Student: TATA-box-binding protein presents a sheet of exposed hydrophobic and small polar residues, bordered by loops that mix phenylalanines with charges. How does a 66-residue minibinder cover the greasy parts while accommodating the polar ones?

The target is: MASTKIENIVISASLHKEIPLEKAARRLPNTEYNPEQFPGLVLRLNEKKGERVTALIFASGNIVLTGTKSEDEVQKAVNMVVKELKKIGIKITKRPTWRVENMVASGSLGMKLNLNKLAFKLETAEYEPEQFPGMVYHVPNSTITFLLFGTGKIVCTGGKKESQIKKAVRELKKKLEKLQ

The starting binder is: MDFSPSMRVFLAFLSLLEGVFDSGILDDEDLERLSKDPTKIIKRKFKGFNETLERWLEFAFNLVKQ

The predicted pose of the binder on its target:
């Protein structure tokens, strides 16, 4: 009944090497670097709508990747970062290993929600519809946070694996059925 | 590797924002309202963001927005 789709996987990895960001920005065409606003170099790996993948490269050699929706896409994106840096003479000799920093899914509970009623009953819920149409619900004792909408649509964030998200959604549906 | 508290908030926000945009769950009006108070979808109780974090969150929003 409840459904989920992975919408974004954010990862970090180390290139194990300091990166000269100003030099990289001058030599790589699809980059943006404004250190007064943000300390990372933006490198766009795919700009195709709905499939955008972006790397944030920090001077320390840490990188963050966003916009991927699967493990295979993550690995391909890591490989592309290494390849782009090689084009400008920056060799990454130690294989980067990556870890998931956050996983975001969207889905539906298959039922409408009375958000005003639920916000009164849930201890960790925040609902101000004039500012944001979804109710923010922090799952107790968990990294998981939900955005809940009156239509029964949801966004689940704070996960590290798809199985964690699916379990959290099942438990959420049971809880909300009891409260409404 | 350990991230600073500000960087952790930034990563959580960037992740969620990209996911929300890609899901299509919000229309343009709702996205505009989100831009005026982006912390609503991460942490309500995290008050008094320093100027650096606020700039990073604005950067994240602009990075994801078309």

Tutor: We can weigh that swap by swap. Every structure here is computed, and each outcome comes from comparing predicted interfaces, with nothing measured. Each round is judged against the template, the best design so far.

Student: How would F10A, in the binder's first helix, change its engagement with the target?

Tutor: It weakens predicted engagement. Binder F10 rests against target F38 and L56, which alanine is probably too short to reach. The variant cannot be placed reliably, so that reason is an inference.

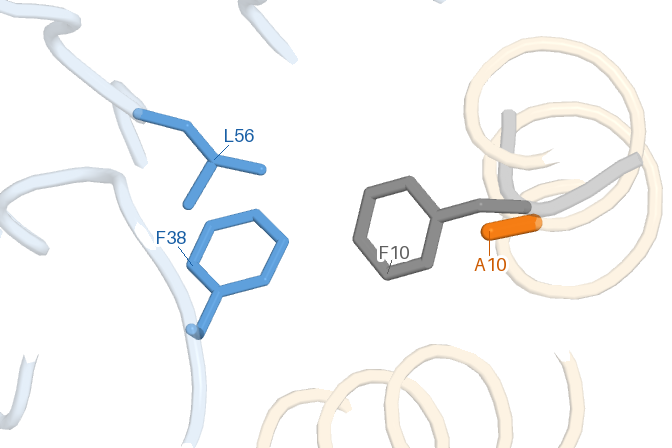
F10A beside target F38 and L56, with the old side chain gray, the new one orange and target residues blue. Each close-up shows one of several predicted models, with close polar atoms joined by dashes; the discussion ignores those that don't recur across predictions.

Student: Do G19Y and L26F together improve or worsen binding?

Tutor: They greatly worsen predicted binding, leaving no dependable pose. In helix 1, binder G19 just grazes target E7, N8 and V104, while L26, in the following loop, lies against target F132 and F149. Either new ring might crowd the interface.

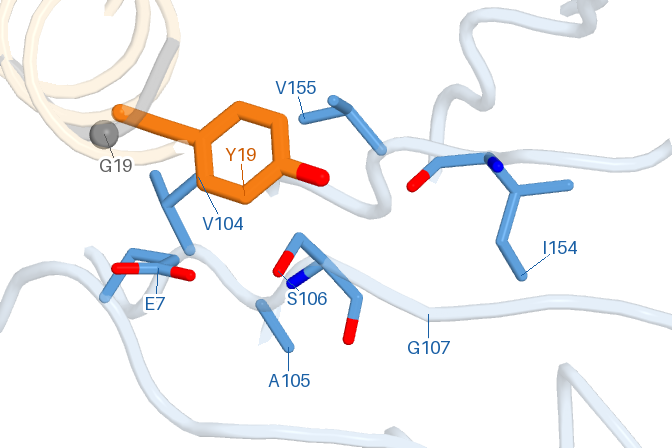
G19Y laid onto the template's pose, near target E7, V104, S106 and V155.

Student: Should I expect S15H to boost binding?

Tutor: No, expect a steep decline. Binder S15, in helix 1, nestles against target V10, hydrogen-bonds to N102 and makes a backbone hydrogen bond with N8. The variant's placement is uncertain, but histidine is plausibly too bulky for this polar niche.

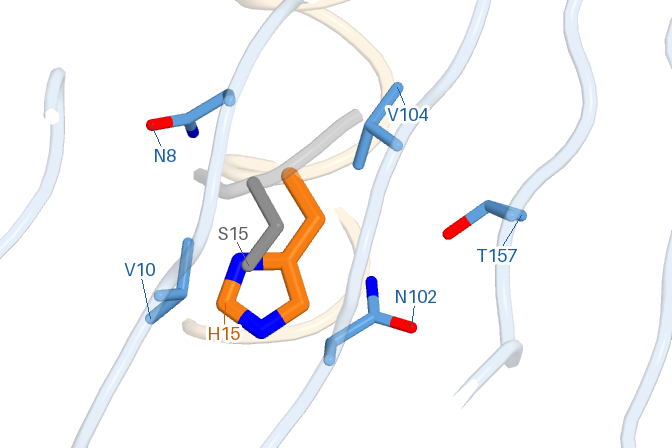
S15H among target N8, V10, N102, V104 and T157.

Student: What would F10I with G19Y do to engagement?

Tutor: It comes out far weaker in the prediction, with no trustworthy pose. Isoleucine removes the ring facing target F38 and L56, and tyrosine again adds bulk near the sheet. Both G19Y variants fare badly, which casts suspicion on it, though neither tests it alone.

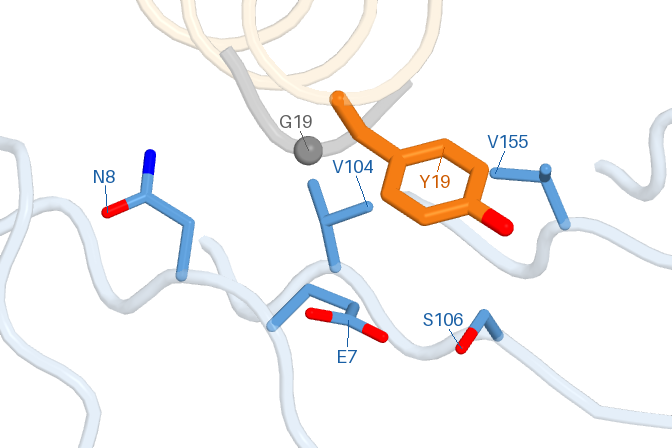
G19Y near target E7, N8, V104, S106 and V155.

Student: Is binding better or worse with R33W and R44M in helix 2?

Tutor: Worse, as modelled. Binder R33 hydrogen-bonds to the backbone of target P129, and binder R44 leans on target E126. Two hydrophobic replacements probably suit this acidic loop poorly, but their contacts are unresolved and their effects inseparable.

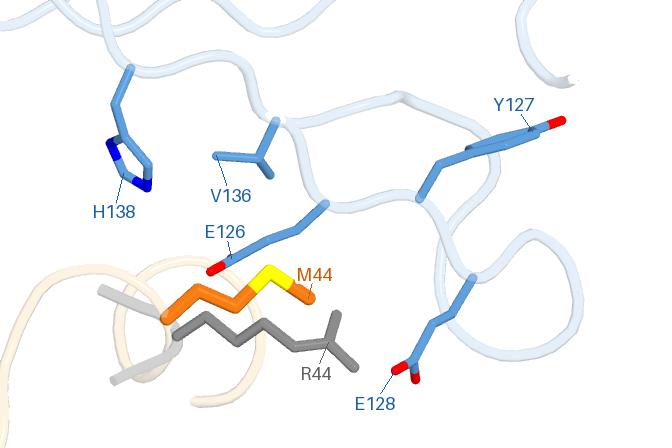
Binder R44M near target E126, Y127, E128, V136 and H138.

Student: Is a boost likely from L63N in helix 3?

Tutor: No, a decline is predicted. Binder L63 touches target V42, and a polar amide is presumably a poorer partner for valine. No reliable pose is available to check this.

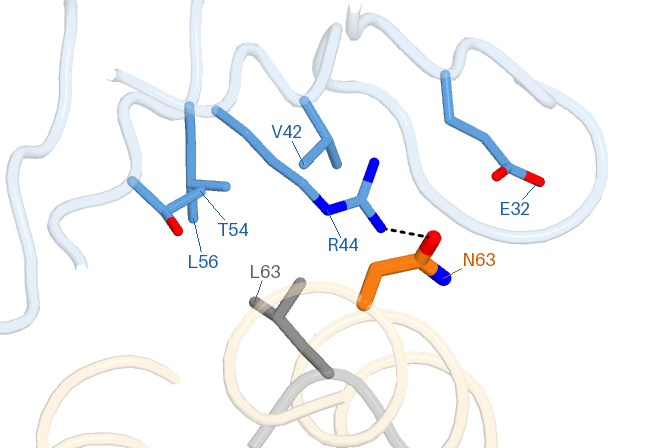
L63N near target E32, V42, R44, T54 and L56.

Student: How would L11I in helix 1 change engagement?

Tutor: It strengthens computed engagement and enters the template. Both side chains sit against target V64. Elsewhere, binder Q66 gains a backbone hydrogen bond with target R52, and binder F59 loses contact with target Q37. Isoleucine's branching may seat the helix differently, but the local contacts don't explain the gain.

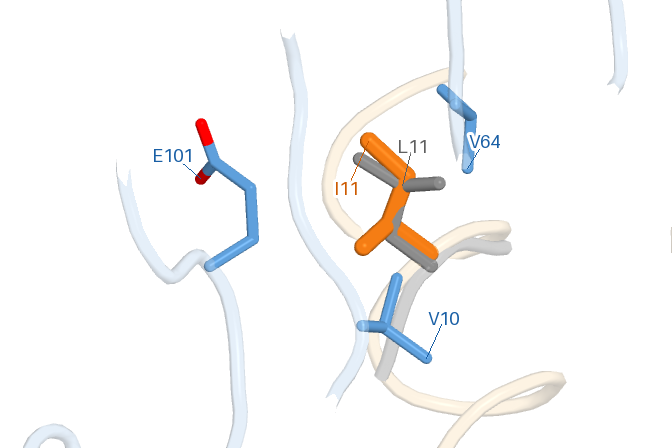
L11I beside target V10, V64 and E101.

Student: Can you tell me whether E29K with W56D improves or worsens binding?

Tutor: The pair worsens predicted binding. In helix 2, neither binder E29 nor its lysine replacement keeps a lasting contact with the target. In helix 3, binder W56 covers target F38 and P39, whereas aspartate touches only F38. Trading a broad ring for a small charged group on this nonpolar patch is the likelier cause, though neither swap is tested alone.

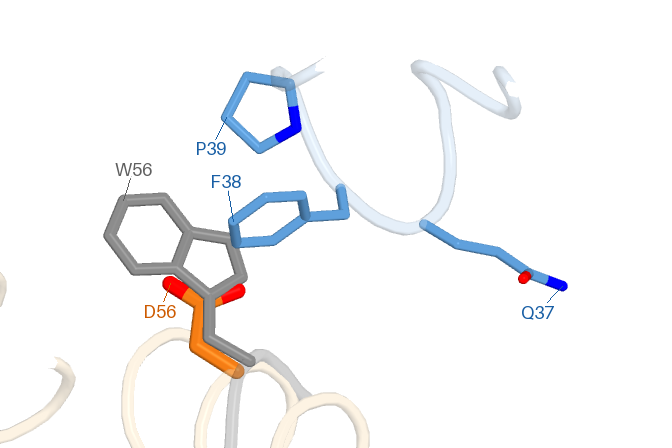
W56D beside target Q37, F38 and P39.

Student: Should I expect F21K to boost binding?

Tutor: Yes, a boost is predicted, so we keep it. Binder F21, in helix 1, only brushes target R52, and lysine finds no lasting partner. Binder M1 picks up target S14, while binder I25 lets go of target V155. A largely exposed position may simply suit lysine better than a greasy ring.

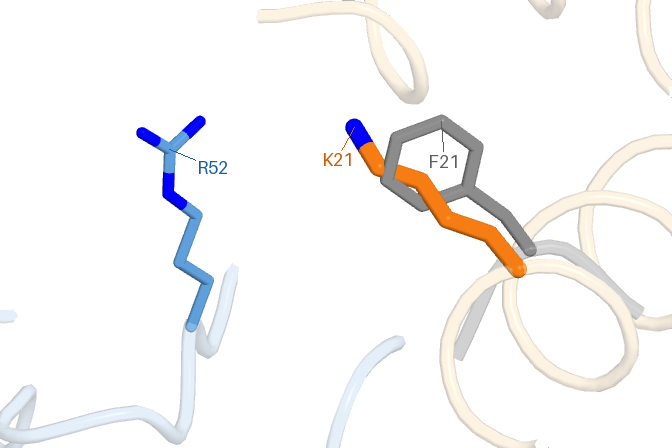
F21K near target R52.

Student: How would engagement respond to K45R in helix 2?

Tutor: Modelled engagement stays about the same, and the template keeps lysine. Binder K45 skims target T143 and G158, and arginine holds no steady contact. Exchanging one positive residue for another seems to matter little here.

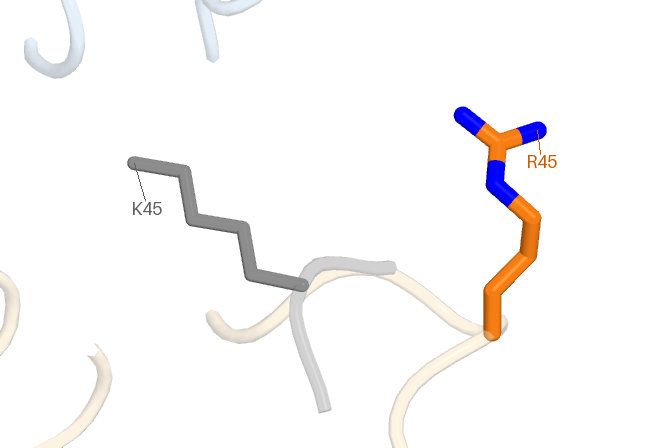
K45R with the old binder laid onto the new pose and no target residue close enough to draw.

Student: Does D37F, also in helix 2, help or hurt binding?

Tutor: It is predicted to help, and the swap joins the template. Binder D37 hardly reaches target Q131, whereas phenylalanine settles against target E126, E128, F132 and V136. The ring probably covers unused nonpolar surface, and a negative charge disappears from beside two glutamates. Binder L34 also gains contact with target L147, and binder K21 and D22 meet target R52 and K69, respectively.

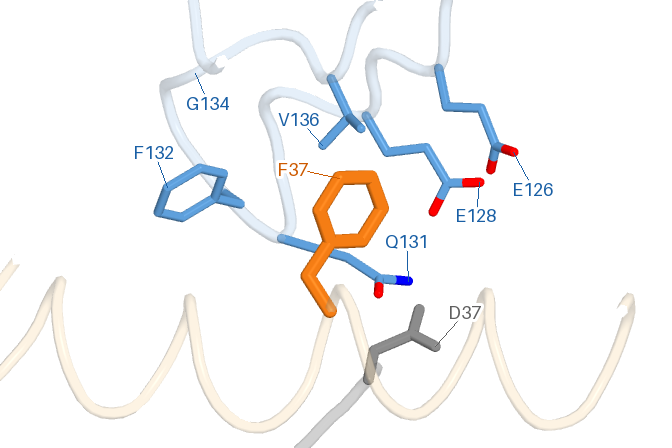
D37F among target E126, E128, Q131, F132 and V136.

Student: Would M1D boost binding?

Tutor: No, expect little change, so methionine stays. At the binder's tip, M1 lies across target S12, A13, S14 and N62, with a backbone hydrogen bond to R99. Aspartate scarcely meets target N62 and R99, while binder L63 gains target T54. The terminal contacts apparently contribute less than their extent suggests.

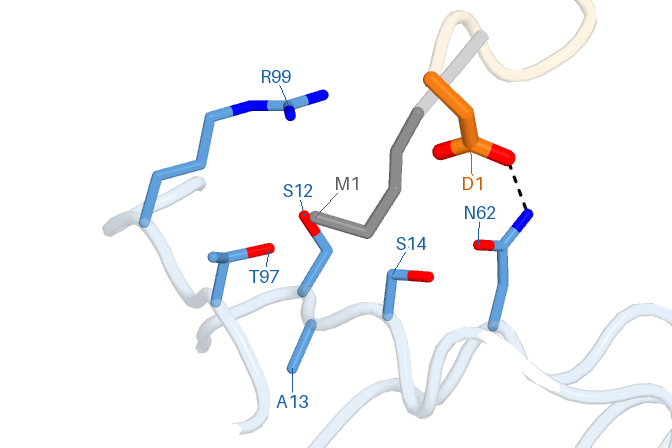
M1D near target S12, A13, S14, N62 and R99.

Student: How would L63E affect engagement?

Tutor: It greatly weakens predicted engagement. Binder L63 now covers target V42 and L56. Glutamate trades that packing for salt bridges with target R44 and R52, but approaches the like-charged target E32. Binder E18 and D22 also lose their salt bridges to target R52, so the new pairing may come at their expense. As with asparagine, a polar group seems a poor substitute for leucine.

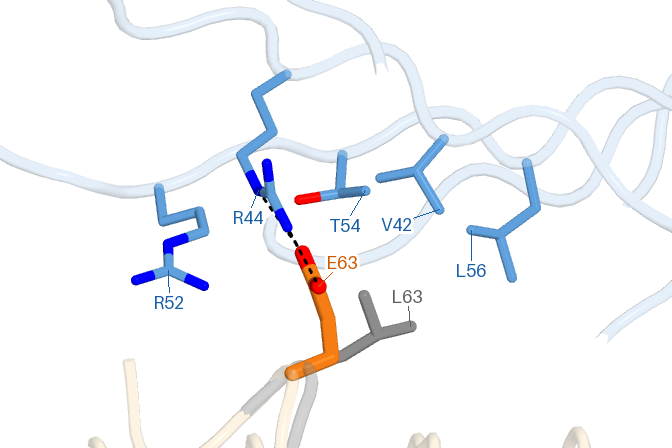
L63E among target V42, R44, R52, T54 and L56.

Student: Does I41K in helix 2 improve or worsen binding?

Tutor: It worsens modelled binding. Binder I41 rests on target E126 and V136. Lysine instead forms a salt bridge with target E128, while binder K40 loses its own and binder F37 shifts from target E126 to Q131. Packing is apparently sacrificed just to hand a salt bridge to a neighbor.

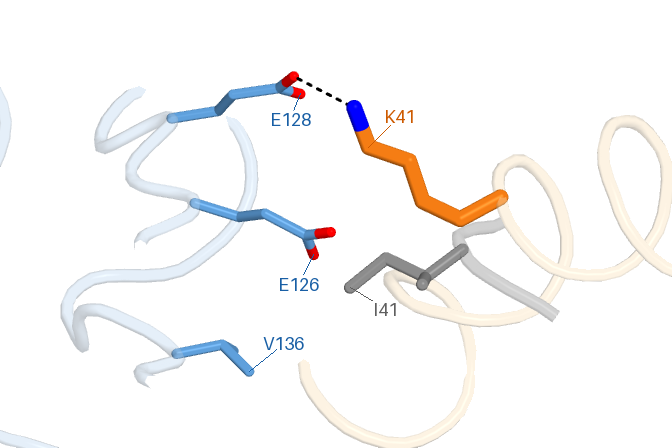
I41K beside target E126, E128 and V136.

Student: Should I expect a boost from L16S and K40N?

Tutor: No, expect a decline. In helix 1, binder L16 contacts target L147 and T157, whereas serine offers only a hydrogen bond to T157. In helix 2, binder K40 pairs with target E128, whereas asparagine merely grazes Q131. Binder E18 also exchanges its salt bridge with target R52 for hydrogen bonds to N8 and T66. Lost packing, lost charge pairing or both could be responsible.

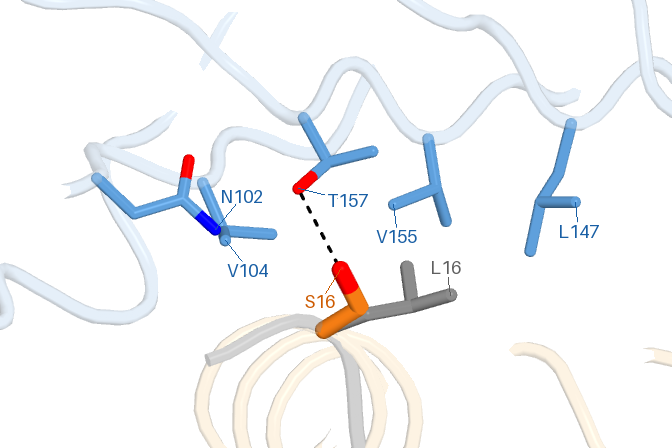
L16S near target N102, V104, L147, V155 and T157.

Student: How would D30N with P38L change engagement?

Tutor: It greatly strengthens predicted engagement, and both helix 2 swaps are kept. Binder D30 lies against target P133, while asparagine only brushes F132 and P133. Binder P38 has no stable contact, and leucine just reaches target V136. Binder R33 gains hydrogen bonds to the backbone of target E130 and Q131. Binder K21 no longer sits near the like-charged target R52, though binder D22 loses a salt bridge with target K69. Removing proline may steady the helix, and removing a negative charge may suit the acidic loop, but neither swap can be credited alone.

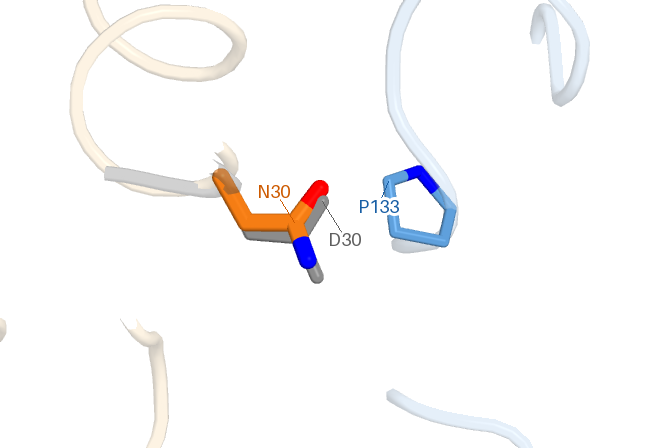
D30N beside target P133.

Student: Which design ranks highest overall?

Tutor: The one carrying L11I, F21K, D30N, D37F and P38L, which is predicted to bind far better than the start: MDFSPSMRVFIAFLSLLEGVKDSGILDDENLERLSKFLTKIIKRKFKGFNETLERWLEFAFNLVKQ

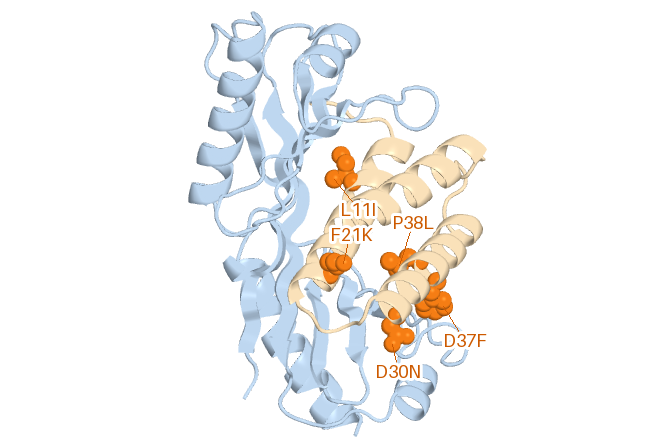
The whole final complex, with the target pale blue, the binder pale orange and side chains that differ from the start as orange spheres.

Student: What does this target want from a binder?

Tutor: The predictions favor a first helix fitted closely to the sheet: aromatic F10 against target F38 and L56, branched I11 on target V64, and small, polar S15 bonded to target N102. Keeping binder L16, G19 and L26 also looks prudent, although that evidence comes from paired swaps. At binder position 21, lysine is preferred to phenylalanine.

In helix 2, they favor hydrophobic F37 and I41 over the patch around target V136, with binder N30 and L38 taken together. Binder R33, K40 and R44 supply polar partners for the acidic loop. In helix 3, they favor hydrophobic L63 on target V42 and probably aromatic W56 against target F38 and P39.

They disfavor bulk at binder position 15 and probably 19, and giving up hydrophobic packing at 41 or 63, even for a new salt bridge.